# Side-chain choices in a minibinder for a DUF5619 protein

Our target was a DUF5619 domain-containing protein from Pseudomonadota.

Target sequence: MTEQDAAPSCPLPREPDYSGVEVVELHPDPSPKDYREAMELANRVADEKLGEHMLLSWYDRDRDFESPQHASECHVDSAVPGYVDYGLYHGAKLKVDIEDGRFVFFYMPVEL

Starting minibinder sequence: QSARDDERDEQLDEIREQYDAFLQMLRRKARRNGGRMTRRMRRALRLARKIYRDQMRQVLRRFR

Predicted starting complex, target first:
């Protein structure tokens, strides 16, 4: 198997490119019980930052659930999870990260 | 019903709930626009439907 140590023959890097994406990290108190409470918090951030918005993708670590994912163009054991790739591909402008990756949501603004 | 079927159904329900919430927002906006959807609202709906389909397909492939 021909693998590269750390060299990027693949255009997609091992870490996500958040250029043009506002990243908001939250550690709410009390901690959200589940993804539904986390989503309510994230939606409020999206309302504040973007106004009208669309949720593009999201991840719930408690259940290892991601929705949806977009396959990387490279096979280098990418560190970019499918839901991250999908959100960025579709034009996410906001990432809301709750409790260090426990719940992660990607949003874009919509012009209505 | 198996635990696998229950997990699949829960994930499908979560996707539907997110999509339904978006539709409700669009319906409220359309009511404020005399019941008519604008070009921008129709474009947003098309994108939301694509995302919904992608999410549903992923779950169905994962769990059959």
């Amino acid at each position: 198997m021909t693998e590269q140590d750390a060299a990027p023959s693949c255009p997609l890097p091992r870490e996500p490119d958040y250029s043009g994406v506002e990243v908001v990290e939250l550690h709410p108190d009390p901690s959200p019980k589940d993804y539904r409470e986390a989503m309510e918090l994230a939606n409020r951030v999206a309302d504040e930052k973007l106004g009208e918005h669309m949720l593009l993708s999201w991840y719930d670590r408690d259940r290892d659930f991601e929705s949806p994912q977009h396959a990387s163009e490279c096979h280098v054991d990418s560190a970019v999870p499918g839901y991250v790739d999908y959100g960025l591909y579709h034009g996410a402008k906001l990432k809301v990260d709750i409790e260090d990756g426990r719940f992660v949501f990607f949003y874009m603004p919509v012009e209505l | 019903q198996s635990a696998r079927d229950d997990e699949r159904d829960e994930q499908l329900d979560e996707i539907r709930e997110q999509y339904d919430a978006f539709l409700q927002m669009l319906r409220r906006k359309a009511r404020r626009n005399g019941g008519r959807m604008t070009r921008r609202m129709r474009r947003a709906l098309r994108l939301a439907r694509k995302i919904y389909r992608d999410q549903m397909r992923q779950v169905l492939r994962r769990f059959r």

Every structure and binding outcome here was predicted by computer rather than measured.

## Binder helices beside target Leu112 and Tyr86

Let's begin with M25F. Following this edit, the complex was predicted to be about equally stable, so the starting design remained the parent, our best design so far. On the binder's first helix, Met25 lay against target Glu52 and Leu112, and phenylalanine did the same. The ring found no new partner, while binder Lys29 stopped packing against Glu52.

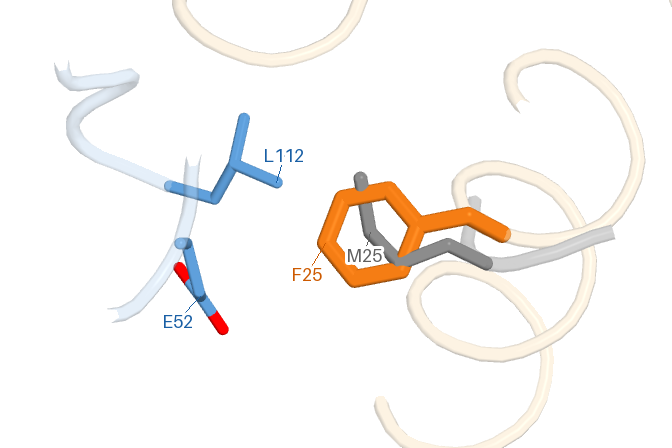
The M25F edit, with the old side chain in gray, the new in orange, and target Glu52 and Leu112 in blue. Throughout, dashed lines are the polar contacts of just the one model drawn; only those that persist from model to model count as bonds in the text.

Against the parent, the I51G+D54Y+Q55E mutant lost heavily on predicted affinity and was dropped. On the second helix, Ile51 had touched target Met54, Leu56 and Tyr86, Asp54 had hydrogen-bonded to that tyrosine, and Gln55 had rested on target Pro68. The mutant could not be placed reliably on the target, so we had no new contacts to inspect. Removing a hydrophobic side chain while altering its polar neighbours may have been too much at once.

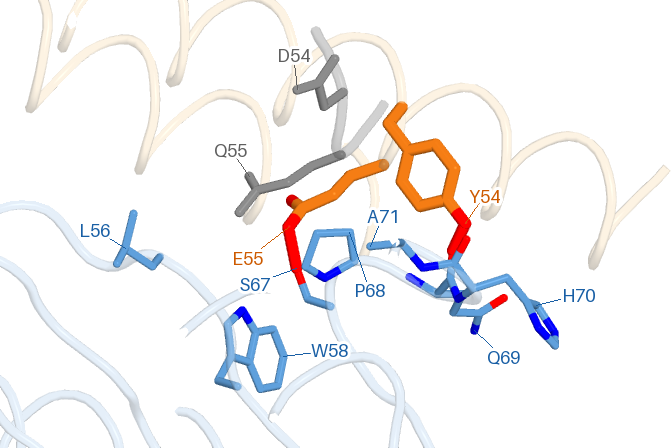
The D54Y+Q55E edits, with target Leu56, Trp58 and the stretch from Ser67 to Ala71.

What about D54Y alone? Predicted binding was down, and we kept the aspartate. The new tyrosine leaned on target Pro68 and hydrogen-bonded to the backbone of target Gln69 and Ala71, but gave up the bond and packing with target Tyr86. I'd infer that a short carboxylate accepting a bond from that hydroxyl was worth more than the replacements.

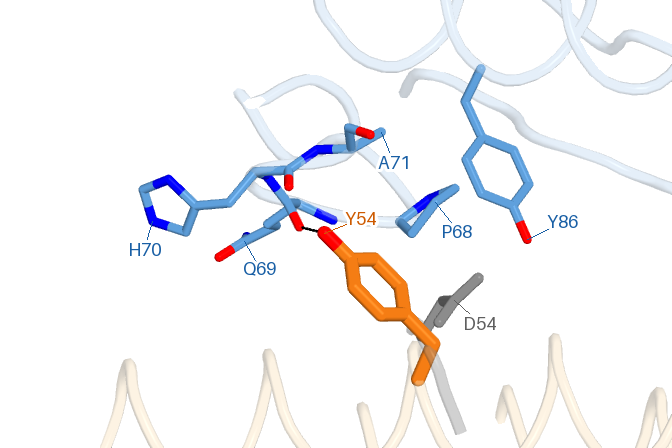
D54Y among target Pro68, Gln69, Ala71 and Tyr86.

Modelled binding by the D13A+I51V+Q58G mutant far surpassed that of the parent, and it became the new parent. Binder position 13, on the first helix, had no lasting contact before or after. At position 51, valine kept target Leu56 but let go of target Met54 and Tyr86. Binder Gln58 had bonded to the backbone of target Glu66 and packed against Pro68 and Gln69, whereas glycine only grazed Gln69. Notice that the contacts thinned out. They didn't explain the gain, and we couldn't credit any one edit.

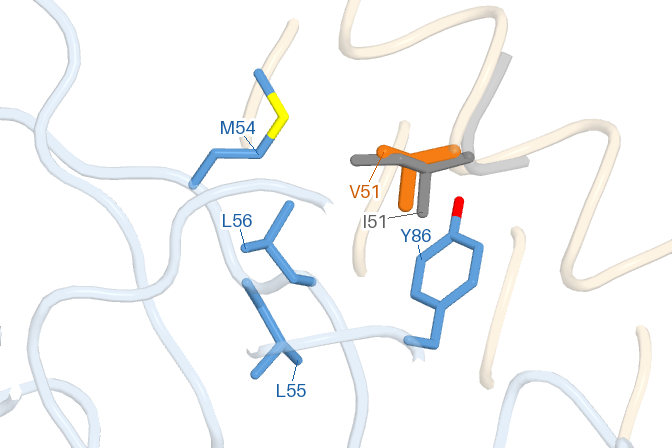
I51V beside target Met54, Leu55, Leu56 and Tyr86.

## The target strand around Met54 and Leu55

Introduced into this binder, Q18I was a predicted improvement and was carried forward. On the first helix, Gln18 had sat against target Met39 and Leu55. Isoleucine kept both and reached target Trp58, while binder Glu14 gained a hydrogen bond to target Tyr35. A compact hydrocarbon probably suited this greasy patch better than a polar amide did.

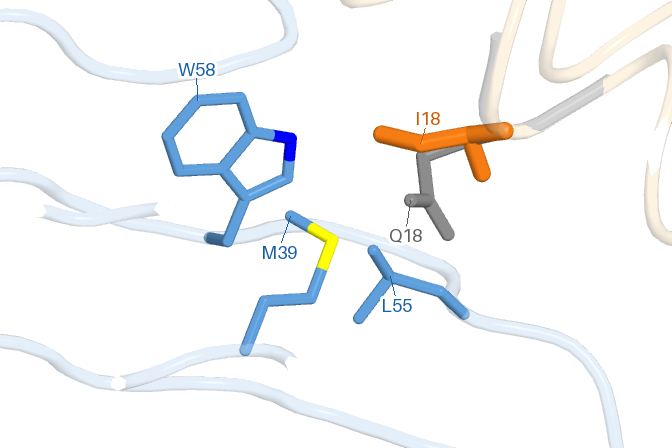
Q18I with target Met39, Leu55 and Trp58.

Following F22M, the computed complex was less stable, so Phe22 stayed. Here, a turn farther along the helix, both side chains touched target Met54 and Val110, although in the mutant binder Lys29 lost its packing against target Glu52. A flexible methionine may have covered this surface less snugly than a flat, rigid phenyl ring.

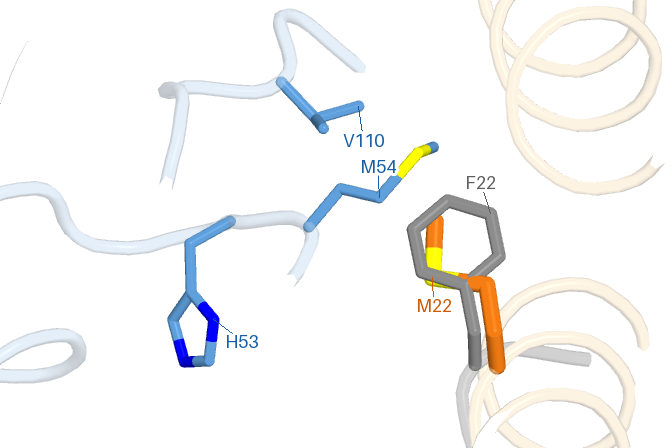
F22M near target His53, Met54 and Val110.

The L47V mutant roughly tied with the parent on predicted affinity and wasn't adopted. From the second helix, Leu47 had spanned target Met54 and Met108, and the shorter valine reached only Met54. Apparently the Met108 contact could be spared.

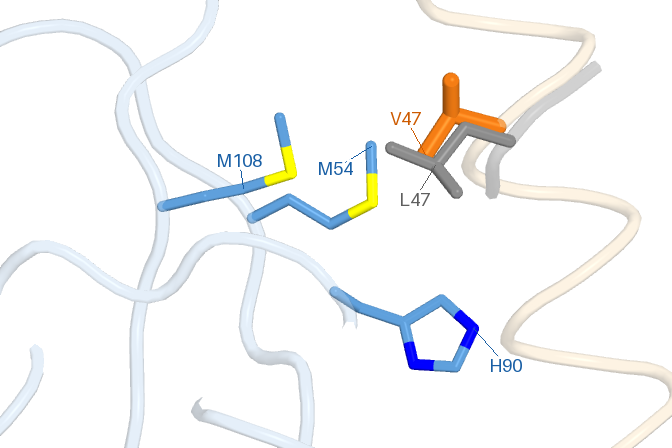
L47V with target Met54, His90 and Met108.

For I18Y, the call was that computed binding went down, and isoleucine remained. Tyrosine traded target Met39 and Trp58 for Asn43, His53 and Met54, kept Leu55, and hydrogen-bonded to His53 and the Leu55 backbone. Elsewhere, binder Glu14 and Val51 picked up packing, but Glu14 lost its salt bridge to target Arg63, and binder Arg40 came off target Glu111. The bulky ring probably shifted the interface at a cost its new bonds couldn't repay.

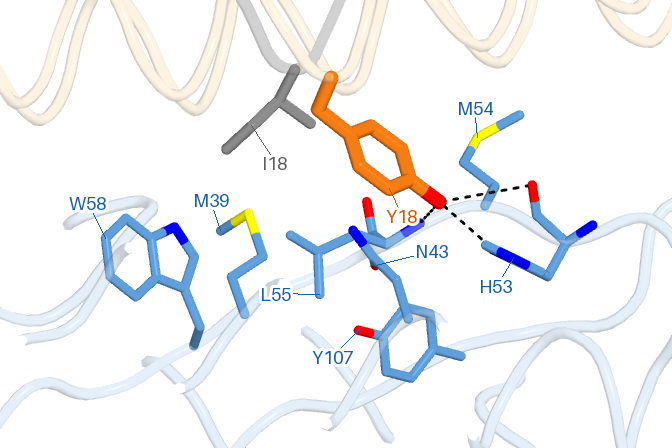
I18Y among target Met39, Asn43, His53, Met54, Leu55 and Trp58.

Predicted binding by F22Y+L26M+A44G trailed far behind the parent's, and the mutant was set aside. Tyr22 retained target Met54 and Val110. But where binder Leu26 had pressed on target Leu112, methionine merely brushed Val110, and Gly44, on the second helix, lost alanine's faint touch on Met54 and Leu112. Binder Met25 also left Leu112. Looser packing around the target's final residue, or a helix softened by glycine, could have contributed, though the edits weren't separated.

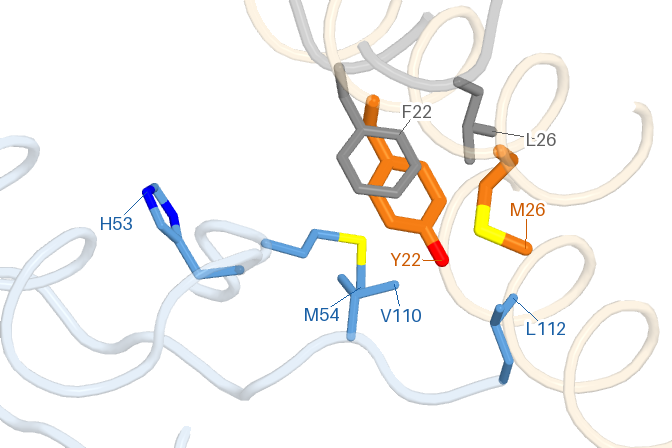
F22Y+L26M with target His53, Met54, Val110 and Leu112.

Put into the parent, F22L+R40Y+L47R was a setback for modelled binding and wasn't kept. Leu22 held target Met54 but lost Val110, while Tyr40 lay against target Glu111 and Leu112 as arginine had. Arg47 kept target Met108 and bonded to the backbone of target His90, but both it and binder Ala48 left Met54. Thinner hydrophobic cover on this part of the target was a plausible cause, with no single edit clearly to blame.

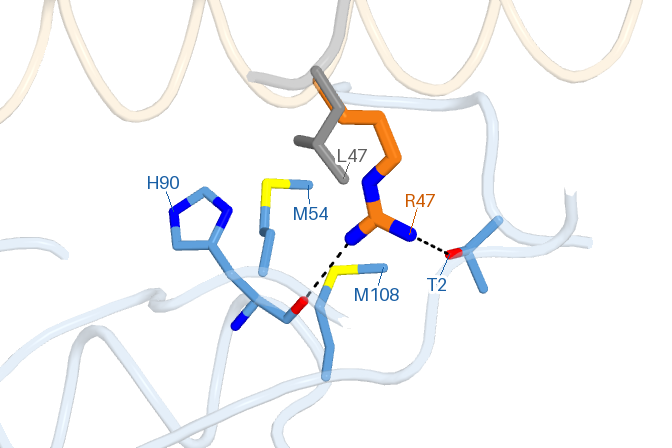
L47R beside target Met54, His90 and Met108.

## Around target Gln69, Phe65 and Arg36

Following R61L, the complex was expected to be about as stable as before, and the parent stood. Near the end of the second helix, Arg61 had only skimmed target Gln69, and leucine found no steady partner, which suggested a peripheral position. Binder Glu14 lost its bond to target Tyr35, and binder Val59 its contact with target Phe65, without an evident net cost.

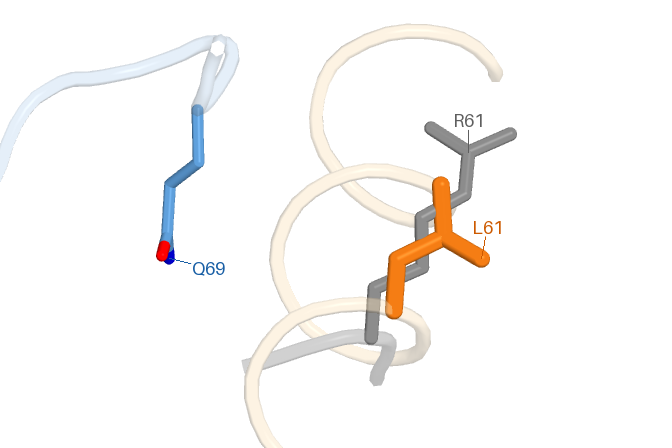
R61L and target Gln69.

Against the parent, Q11W came out about even on computed affinity and wasn't taken up. Early in the first helix, tryptophan rested on target Phe65, just as glutamine had. Hydrogen bonds appeared from binder Gln55 to target Ser67 and from binder Arg61 to the backbone of target Gln69, yet neither these nor the larger ring brought a clear benefit.

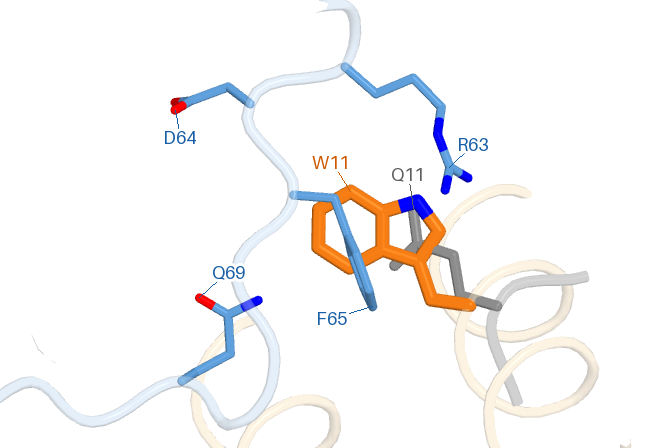
Q11W with target Arg63, Asp64, Phe65 and Gln69.

With E17P, predicted binding was down, so we retained glutamate. Binder Glu17 had formed a salt bridge with target Arg36, and proline made no lasting contact. Binder Glu14 also lost its bond to target Tyr35, although binder Val51 gained target Met54. Proline lacks both the charge and the backbone hydrogen that a helix relies on, and either could have mattered.

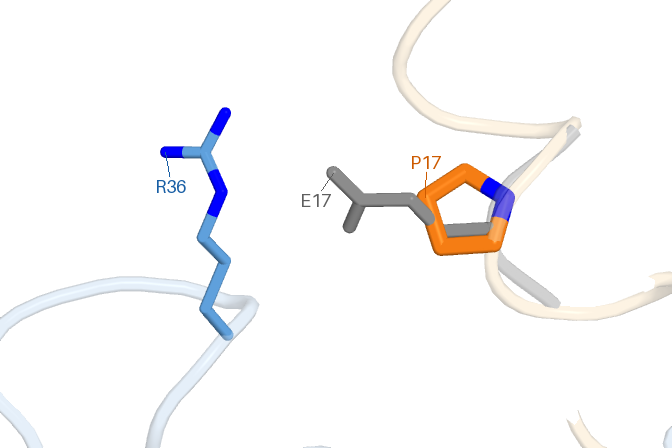
E17P and target Arg36.

## Hydrophobic contacts at target Met108, Leu112 and Phe65

Modelled binding by the L47F mutant resembled that of the parent, which stayed in place. Phenylalanine kept leucine's partners, target Met54 and Met108, and added target Leu56 and His90. Recall that valine had tied as well. This position seemed to accept hydrophobic side chains of quite different sizes without rewarding extra contact.

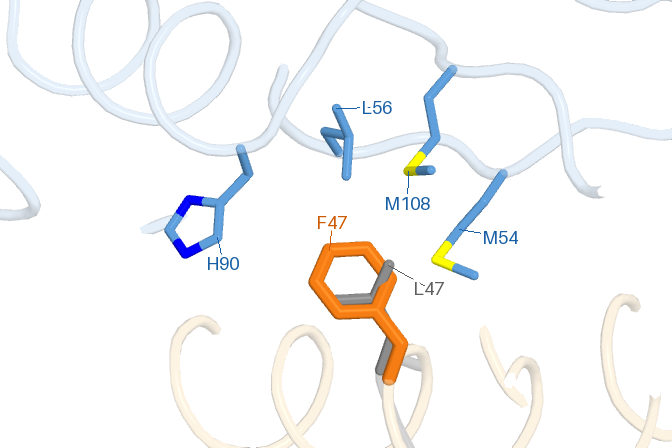
L47F among target Met54, Leu56, His90 and Met108.

Introduced together, E17Y+F22S+A44V set predicted binding back and went no further. Tyr17 forfeited the salt bridge to target Arg36, Ser22 lost target Val110 and scarcely reached Met54, and Val44 now met Val110. The surroundings rearranged too: among other shifts, binder Glu10 paired with Arg36, binder Glu14 lost target Arg63, and binder Met25 moved from target Leu112 to Val110. The result fitted the earlier single edits at positions 17 and 22, though I can't apportion the loss.

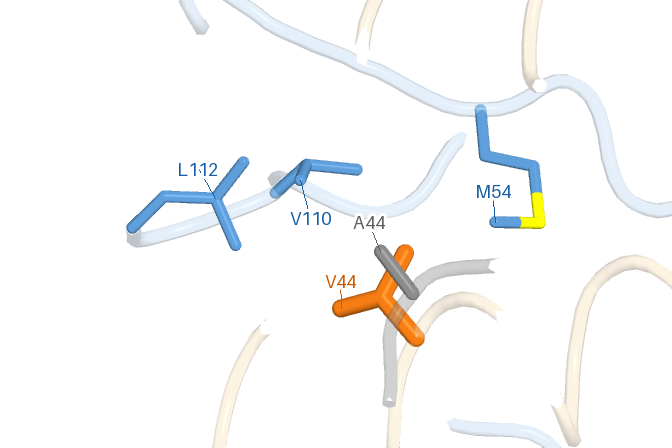
A44V with target Met54, Val110 and Leu112.

Following M41L, the modelled complex was less stable, and methionine stayed. At this second-helix position, both side chains made only glancing contact with target Leu112, so the direct contacts offered no explanation. Binder Ala48 did lose target Met54, perhaps because the branched leucine changed how the helix sat.

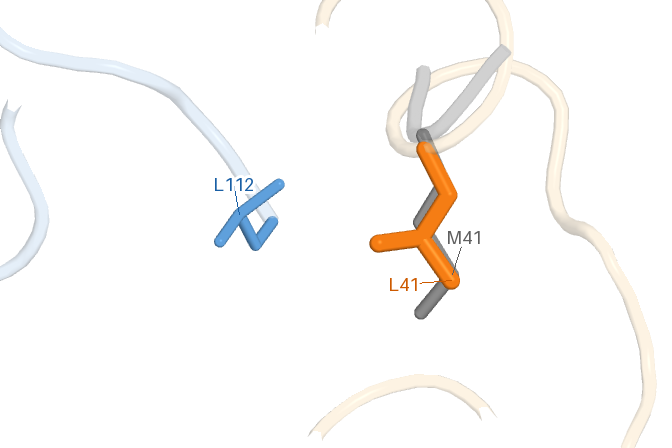
M41L beside target Leu112.

Against the parent, the Q11L mutant won on predicted affinity and replaced it. Leucine kept glutamine's contact with target Phe65 and added packing against target Arg63. Binder Gln55 gained a hydrogen bond to target Trp58, while binder Glu14 lost its bond to target Tyr35. Since tryptophan had only tied, shape probably mattered along with hydrophobicity, with leucine fitting against both the phenyl ring and the arginine's hydrocarbon stem.

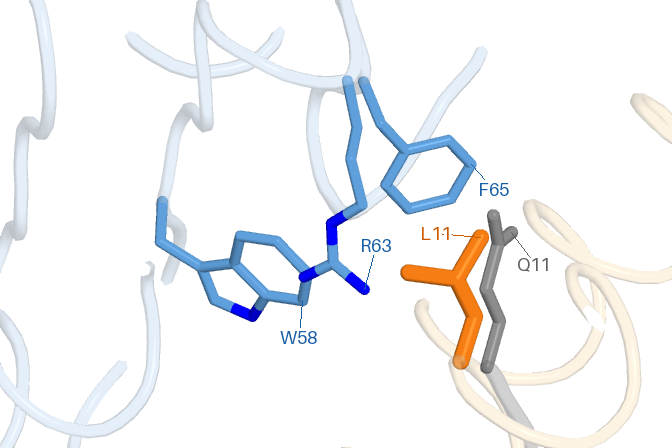
Q11L with target Trp58, Arg63 and Phe65.

## The interface as a whole

That mutant was the best design overall. It carried Q11L+D13A+Q18I+I51V+Q58G and was predicted to bind far better than the starting design.

Final sequence: QSARDDERDELLAEIREIYDAFLQMLRRKARRNGGRMTRRMRRALRLARKVYRDQMRGVLRRFR

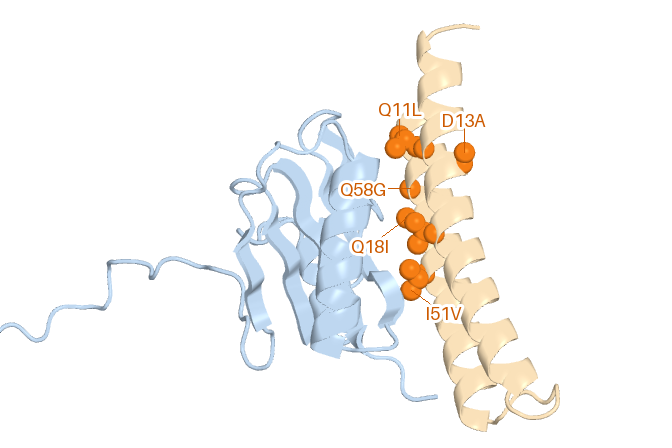
The final complex, with the target in pale blue, the binder in pale orange, and side chains that differ from the start as orange spheres.

So what did this target want from a binder? On the first helix, the predictions favored medium-sized aliphatic side chains at positions 11 and 18: leucine against target Arg63 and Phe65, and isoleucine against target Met39 and Leu55. They favored phenylalanine at 22, over target Met54 and Val110, and the best design kept binder Met25 and Leu26 on target Leu112. On the second helix, position 47 accepted valine, leucine or phenylalanine, while Val51 and Gly58 were supported only as a package with Ala13.

Around that hydrophobic surface, the predictions favored keeping acidic side chains, with binder Glu17 facing target Arg36 and binder Asp54 facing target Tyr86. Binder Glu14 also paired with target Arg63, though it was never edited. They argued against tyrosine at 18 or 54, proline at 17, leucine at 41 and replacing Phe22, and they gave little reason to add bulk merely to touch more of the target.